Editing a minibinder against a DUF6933 domain-containing protein

The target is a DUF6933 domain-containing protein from unclassified Candidatus Dependentiae.

Target sequence: MALIQCTQKLLAKLDSFDVGLMEETTSILGDWHANLLCIERRNCILFTNDLTLYSIFLPKIVKAHFQKLAEVFTQALALNLEAEALGQHIEPIFAEYKNKLIFTKSNNRSVLGSMNDIAYIVKLRVFDHGGLDHCDCLKLNKTINCTPFKAIKYYYPIECLTKLLMIQGEKRYD

Starting binder: DNIKRIFRYLEYKFQKFKQKNYDKNFGPDSPEYKEVENKFKEYAEKLSKIDDEDKEELDALVDEFEKELEELEARIQ

The predicted pose of the binder on its target:
């Protein structure tokens, strides 16, 4: 099970969400935060992993995507893990997320500062690519995940993600 | 090693500062542009002299560099 803690604007786009107590998860990657972004007057979503700051930017999100956001998120995560040569971890992660990915109200601000910085980087990279219609999101996500953050001891998010997945893989062999 | 990761962080902040503030009044020939280049070189040299395991001194160096960038950015406005 994993929680995706959403901003109020993002929750307003969803048909349903859990309200109330958020439980600590034992999932491989832990929990995520999600923020709704408006870029070129289009809805976009930034997902950020709480433990690693690994992020997934999704451009041009419409009603149909909001109605199946868990599937949209997991498909995007799989594509990005494959692009990072981490595809061997997809099956264990998806087993935990199947029917257990919960979108809920954010009550934890631990990653908000970093997410604001990441969103700014995303906007700059979209502009540099010539706008949303010209953006290669797999390349953009690789770039933002190779950006150092003080909050993760000057590591890149991809370095933290890789280390986390290797540690969890060792535990699962027991 | 900590020094290598912090160097790439200082370099990232330096490049981000240049990109963020680029316009006709902040470019390669401007005094403020040359000042940030000199600060980056100064802090890279200071970094190389700190013990790789002295996390408190390493973090303090980063904080000082970021403070100097903020002060310089305020002057560009």

All structures and binding outcomes here are computed predictions, and none comes from an assay.

1. Problem: Would Y12V/Q19F/K55M/D63N in the starting binder be a gain or a loss for predicted binding? Solution: A gain, and this design becomes the current lead. Binder Q19 and K55 have no steady partners, whereas F19 lies against target Y120, K123, L124 and F127, and M55 meets target Y154. V12 keeps target T147 and trades P148 for I121, while N63 turns a salt bridge with target K150 into a hydrogen bond. Burying more nonpolar surface probably helps, though no single edit can take the credit.

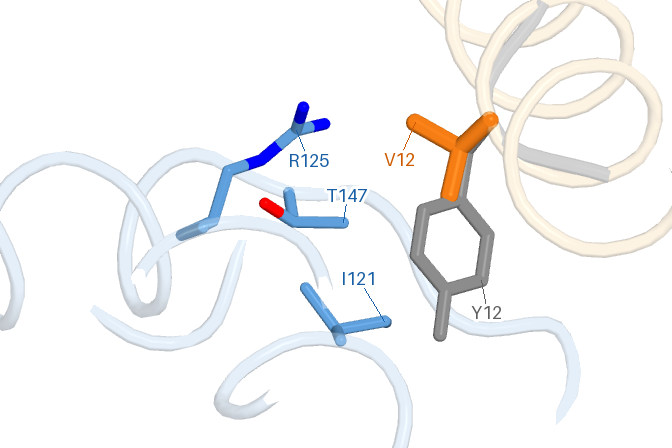
Y12V near target I121, R125 and T147, with the old binder overlaid on the new pose (old side chain gray, new orange, target blue). Here and below, any dashes link polar atoms that lie close in one sampled model; a bond that most other predictions lack is treated as absent in the text.

2. Problem: Might Y9H/K16R/K20I/M55E make the current lead a weaker predicted binder? Solution: Yes, far weaker. Binder Y9 spans target P148, F149, K150 and Y154, but the smaller H9 reaches only Y154, a ring that E55 no longer touches. R16 keeps the salt bridge to target D117 but loses I121, and I20 loses a backbone hydrogen bond to target Y120. Thinner packing on the target's loop may contribute.

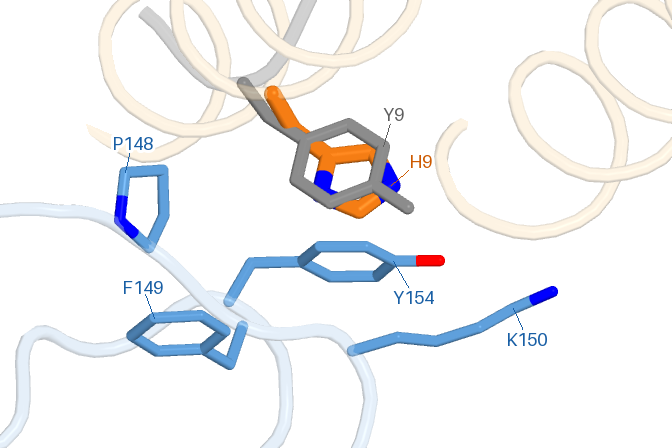
Y9H beside target P148, F149, K150 and Y154.

3. Problem: Is the effect of K16F/D59W on modelled affinity enhancing, neutral or detrimental? Solution: Strongly detrimental. Binder K16 pairs with target D117 while lying along Y120 and I121; F16 retains only Y120. W59 still touches target Y154 but lacks the hydrogen bond of D59. Aromatic bulk seems a poor substitute for these matched polar groups.

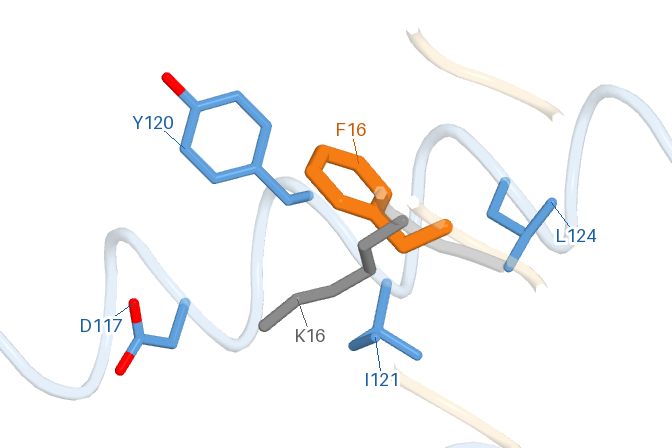
K16F beside target D117, Y120, I121 and L124.

4. Problem: Is the binder predicted to be worse than the current lead after R5K/F19V/K20V/V62F? Solution: Yes, much worse. K5 keeps the salt bridge to target E159 but exchanges Y154 and Y155 for P148. The short V19 and V20 touch only target Y120, while F62 adds target K150. Valine covers less of the target helix than phenylalanine and is a poor helix former, either of which could matter.

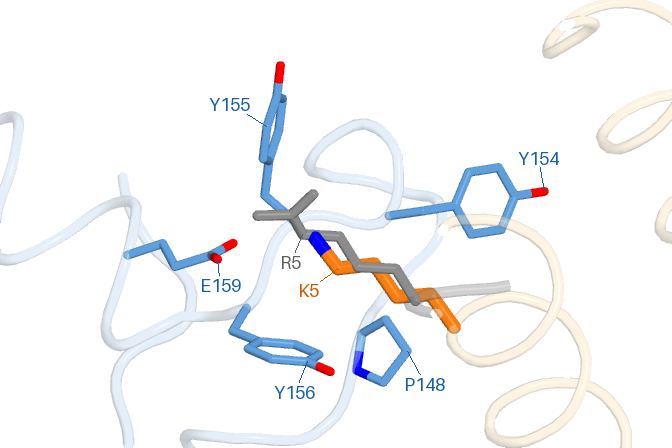
R5K with target P148, Y154, Y155, Y156 and E159.

5. Problem: Would R5K/F19R/M55Q/D59G be a gain or a loss for computed binding? Solution: A large loss. Binder Q55 and G59 both let go of target Y154, and K5 loses target Y156 and E159. R19 forms a salt bridge with target D128 but keeps only L124 from the patch under F19. The new charge pair apparently cannot repay so much lost contact.

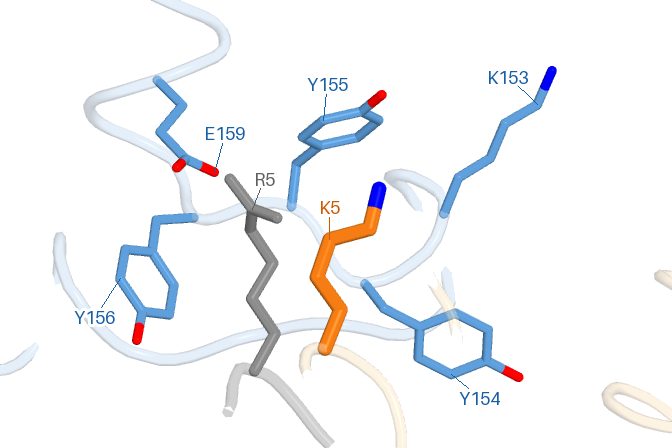
R5K near target K153, Y154, Y155, Y156 and E159.

6. Problem: Can you tell whether R5V/Y9W/K16R/V62Y weakens predicted binding? Solution: It does, severely. The variant has no reliable placement, so its new contacts are unknown. In the current lead, binder R5 and K16 pair with target E159 and D117, while Y9 and V62 share target Y154. A missing charge or crowding around that ring is only a possible explanation.

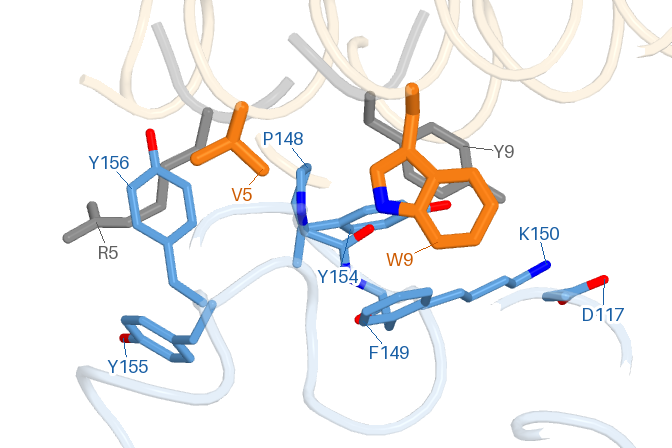
Y9W and R5V with target D117, P148 to K150, and Y154 to Y156.

7. Problem: How would you classify R5V/I6Y/K16Y/V62N for predicted affinity: enhancing, neutral or detrimental? Solution: Highly detrimental. The edits remove the binder charges facing target E159 and D117 and replace the aliphatic I6 and V62 that rest on target Y154. These losses plausibly matter, but the modelled complex is too uncertain to show what replaces them.

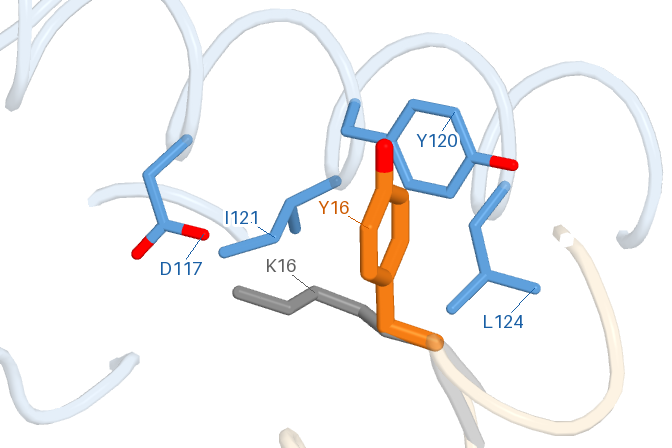
K16Y overlaid on the earlier design's pose, near target D117, Y120, I121 and L124.

8. Problem: Is I6F/K16Y/K20R/D59F expected to bind worse than the current lead? Solution: Yes, far worse. Binder F6 and F59 both touch target Y154, but phenylalanine cannot supply the hydrogen bond of D59. Y16 keeps target Y120 while losing D117 and I121, and R20 has no lasting contact. As in step 3, rings replace polar partners at binder positions 16 and 59, suggesting that at least one of those partnerships matters.

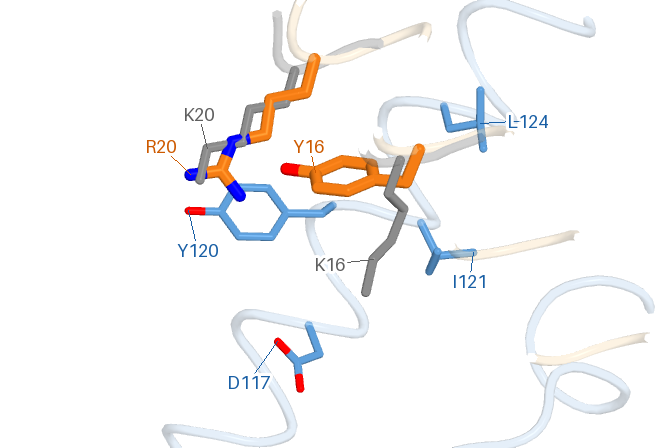
K16Y and K20R beside target D117, Y120, I121 and L124.

9. Problem: Would Y9L/D59I bring a gain or a loss in modelled binding? Solution: A heavy loss. Both new side chains touch target Y154, but L9 gives up target P148, F149 and K150, and I59 cannot make the hydrogen bond. The unedited binder R5 and I6 also come off Y154. This loop seems to need shape and polarity as well as a greasy surface.

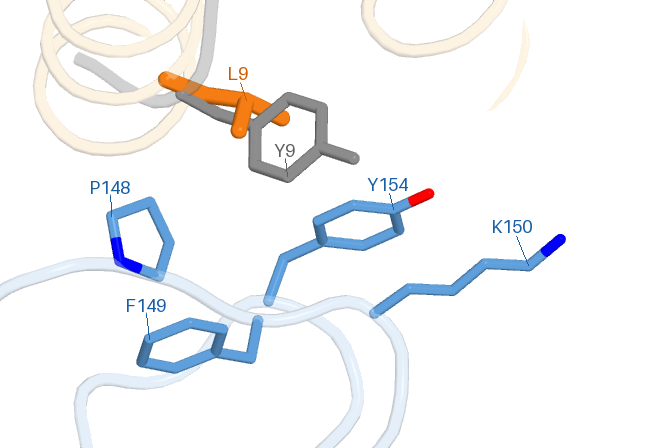
Y9L beside target P148, F149, K150 and Y154.

10. Problem: Might R5V/Y9D/V12Q/K20M make this a weaker binder in the prediction? Solution: Yes, much weaker. The binder adopts a different pose: V5 meets target N107, D9 grazes N108, Q12 hydrogen-bonds to target D31 and N108, and M20 lies on target I152, K153, Y155 and C160. Putting strongly polar groups where binder Y9 and V12 provide packing may make the original site unattractive.

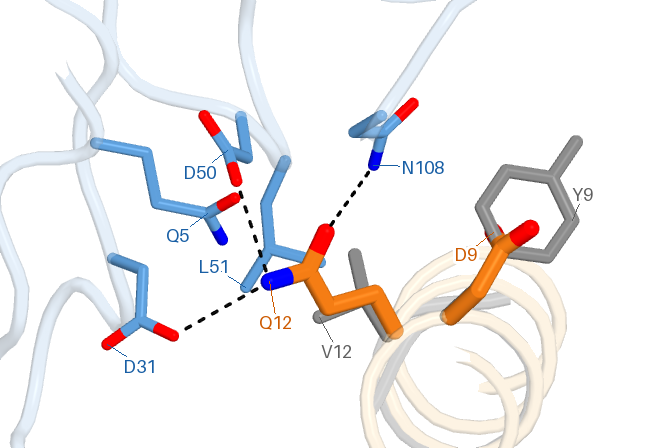
V12Q and Y9D near target Q5, D31, D50, L51 and N108, with the old binder overlaid on the new pose.

11. Problem: Is Y9N/Q15R/F19Y/K20R enhancing, neutral or detrimental for computed affinity? Solution: Detrimental, by a wide margin. Binder N9 hydrogen-bonds to the backbone of target P148 but leaves F149 and K150. R15 trades a hydrogen bond with target R125 for contact with L124 and a salt bridge to D128. Y19 loses target F127, and R20 stays on Y120 without the backbone hydrogen bond. The added polar links appear not to make up for the lost ring packing.

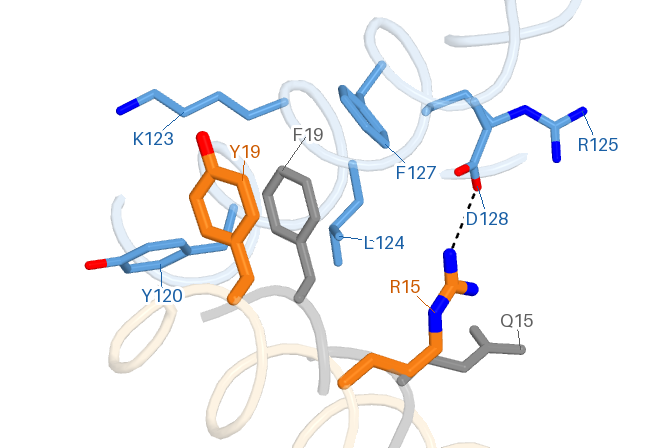
F19Y and Q15R with target Y120, K123, L124, R125, F127 and D128.

12. Problem: Is predicted binding worse after V12P/F19Y than in the current lead? Solution: Yes, far worse. Binder V12 sits against target I121 and T147, and F19 covers a broad patch, but P12 and Y19 merely brush target Y120. Proline lacks the backbone NH that a helix needs and may distort the binder's first helix, although its effect cannot be separated from that of Y19.

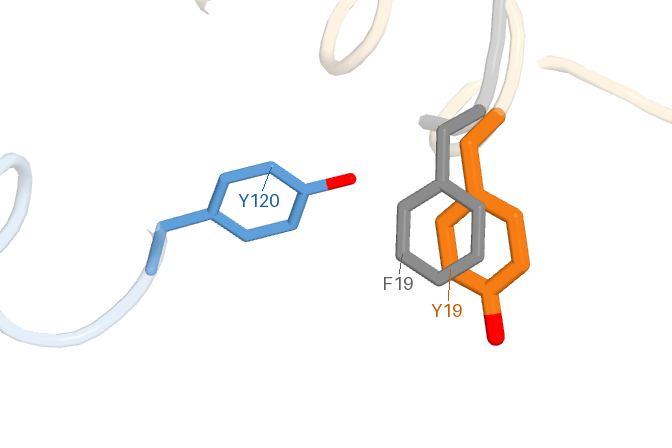
F19Y near target Y120, with the old binder overlaid on the new pose.

13. Problem: Would Y9L/K16R/D59N/E66F be a gain or a loss for expected binding? Solution: A large loss. No dependable arrangement emerges, so the new contacts offer no explanation. The edits do remove the binder's Y9 ring and the E66 charge that pairs with target K150, which could loosen its hold on the target's loop.

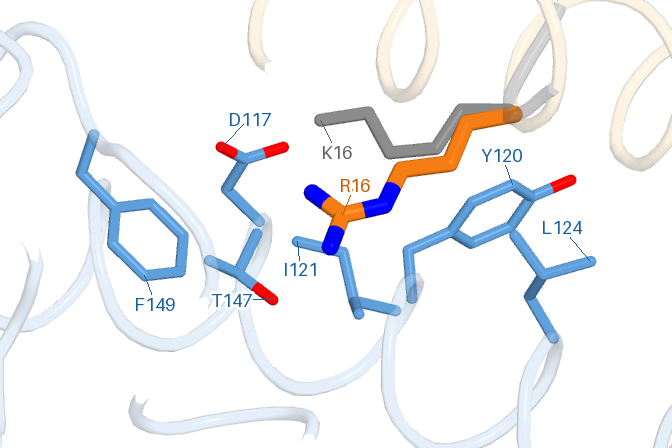
K16R overlaid on the earlier design's pose, near target D117, Y120, I121, L124, T147 and F149.

14. Problem: Could you say whether D59Y/V62W makes a weaker predicted binder? Solution: Yes, a far weaker one. Binder D59 and V62 are compact neighbors of target Y154, with D59 also hydrogen-bonding to it. Large rings may not fit in their place, but the variant cannot be positioned with enough confidence to check.

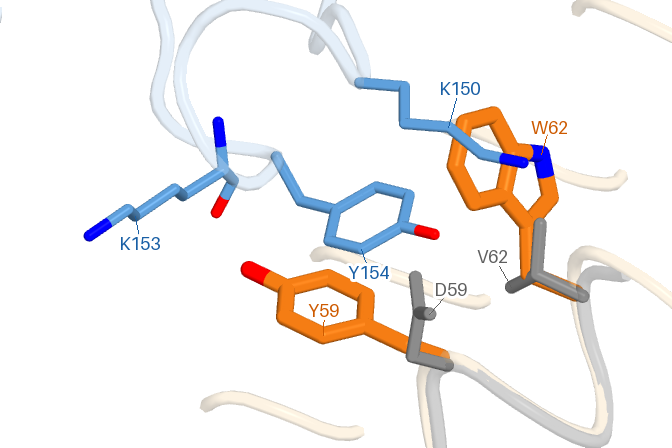
D59Y and V62W overlaid on the earlier design's pose, near target K150, K153 and Y154.

15. Problem: How does I6F/R8I/Q15A/F19L rate for modelled affinity: enhancing, neutral or detrimental? Solution: About neutral, so the current lead stays. F6 keeps target Y154, and I8 keeps target P148 while removing a positive charge near target R125. A15 exchanges the hydrogen bond to R125 for contact with target L124, and L19 holds target Y120 and L124 but loses K123 and F127. Either these nonpolar replacements are each tolerated, or their gains and losses cancel.

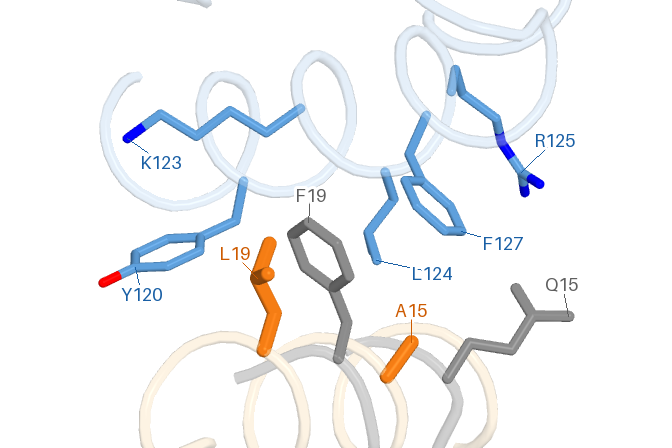
F19L and Q15A with target Y120, K123, L124, R125 and F127.

16. Problem: Is Y9W/K16Y/F19Y/K20M a worse predicted binder than the current lead? Solution: Yes, much worse. Binder W9 keeps all the partners of Y9 and adds target D117. However, Y16 forfeits the D117 salt bridge and target I121, Y19 leaves target Y120 and K123, and M20 finds no stable partner. The cost may therefore lie along the target helix.

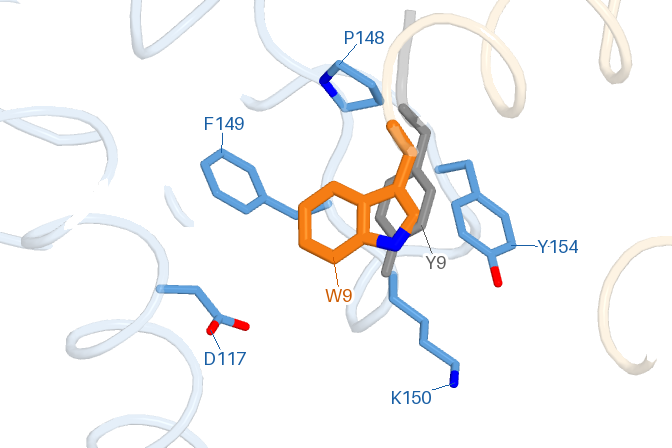
Y9W beside target D117, P148, F149, K150 and Y154.

17. Problem: Would R5I/Y9K/V62K/E66F mean a gain or a loss for computed binding? Solution: A steep loss. The binder acquires lysines where the current lead packs against target Y154, and sheds the charges that pair with target E159 and K150. Repulsion near K150 is conceivable, but there is no trustworthy pose to confirm it.

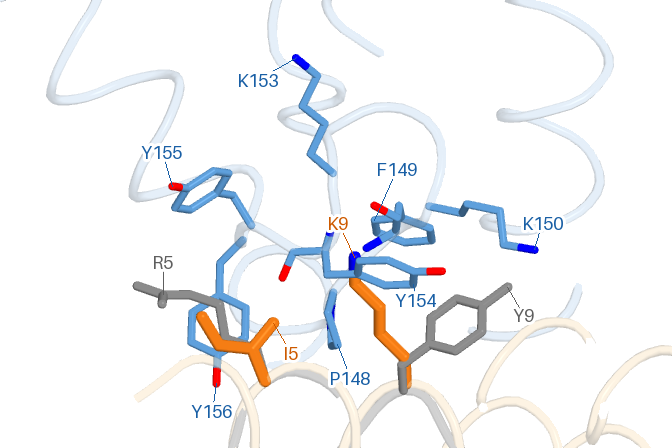
R5I and Y9K overlaid on the earlier design's pose, near target P148 to K150 and K153 to Y156.

18. Problem: Might R8K/Y22R make the current lead a weaker predicted binder? Solution: Not weaker; stronger, in fact, and it becomes the current lead. Binder K8 keeps target P148 without the close approach of like charges between R8 and target R125. In a binder loop, R22 reaches target F127, where Y22 has no steady contact, while binder Y9 loses target F149. Less repulsion, the affinity of arginine for aromatic rings, or both could explain the predicted gain.

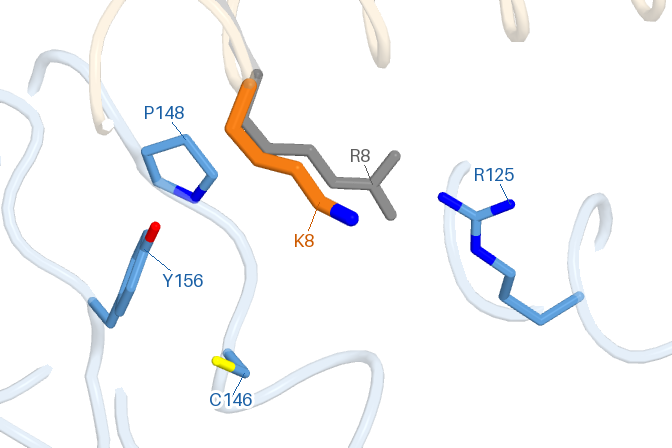
R8K beside target R125, C146, P148 and Y156.

The best design overall comes from step 18 and carries R8K/Y12V/Q19F/Y22R/K55M/D63N. It is predicted to bind better than the start, and its interface is modelled with confidence.

Final binder: DNIKRIFKYLEVKFQKFKFKNRDKNFGPDSPEYKEVENKFKEYAEKLSKIDDEDMEELDALVNEFEKELEELEARIQ

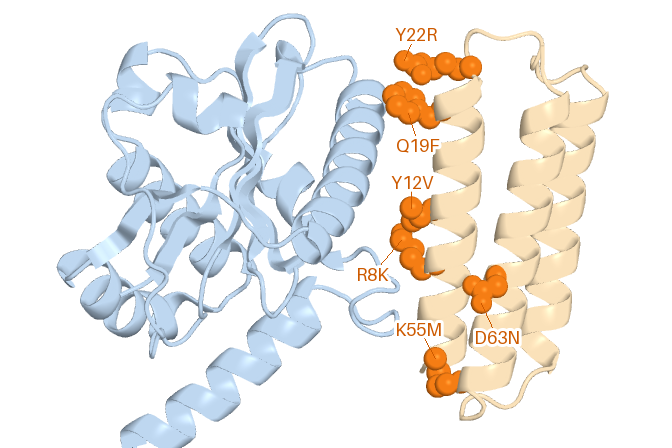
The final complex, with the target pale blue, the binder pale orange and side chains that differ from the start as orange spheres.

The predictions favor a binder that covers both the target loop around Y154 and the target helix from D117 to F127. Because every step combines edits, the preference at each position is an inference. At the loop, the favored binder has tyrosine at 9 across target P148, K150 and Y154, with nonpolar I6, M55 and V62 around Y154 and D59 hydrogen-bonded to it. Binder R5 lies along target Y154 to Y156 and pairs with E159, while binder N63 and E66 give target K150 polar partners.

Along the helix, the predictions favor a small nonpolar binder V12 against target I121, K16 paired with target D117, K20 on target Y120, and a sizeable hydrophobic residue at 19, with phenylalanine in the best design and leucine tolerated in one combination. Binder K8 on target P148 and R22 on target F127 are favored together, while binder positions 6 and 15 seem to allow some variation. The predictions disfavor combinations that put rings at 16, 59 or 62, smaller or charged residues at 9, or proline at 12, as well as those that give up the salt bridges to target D117, E159 or, through binder E66, K150.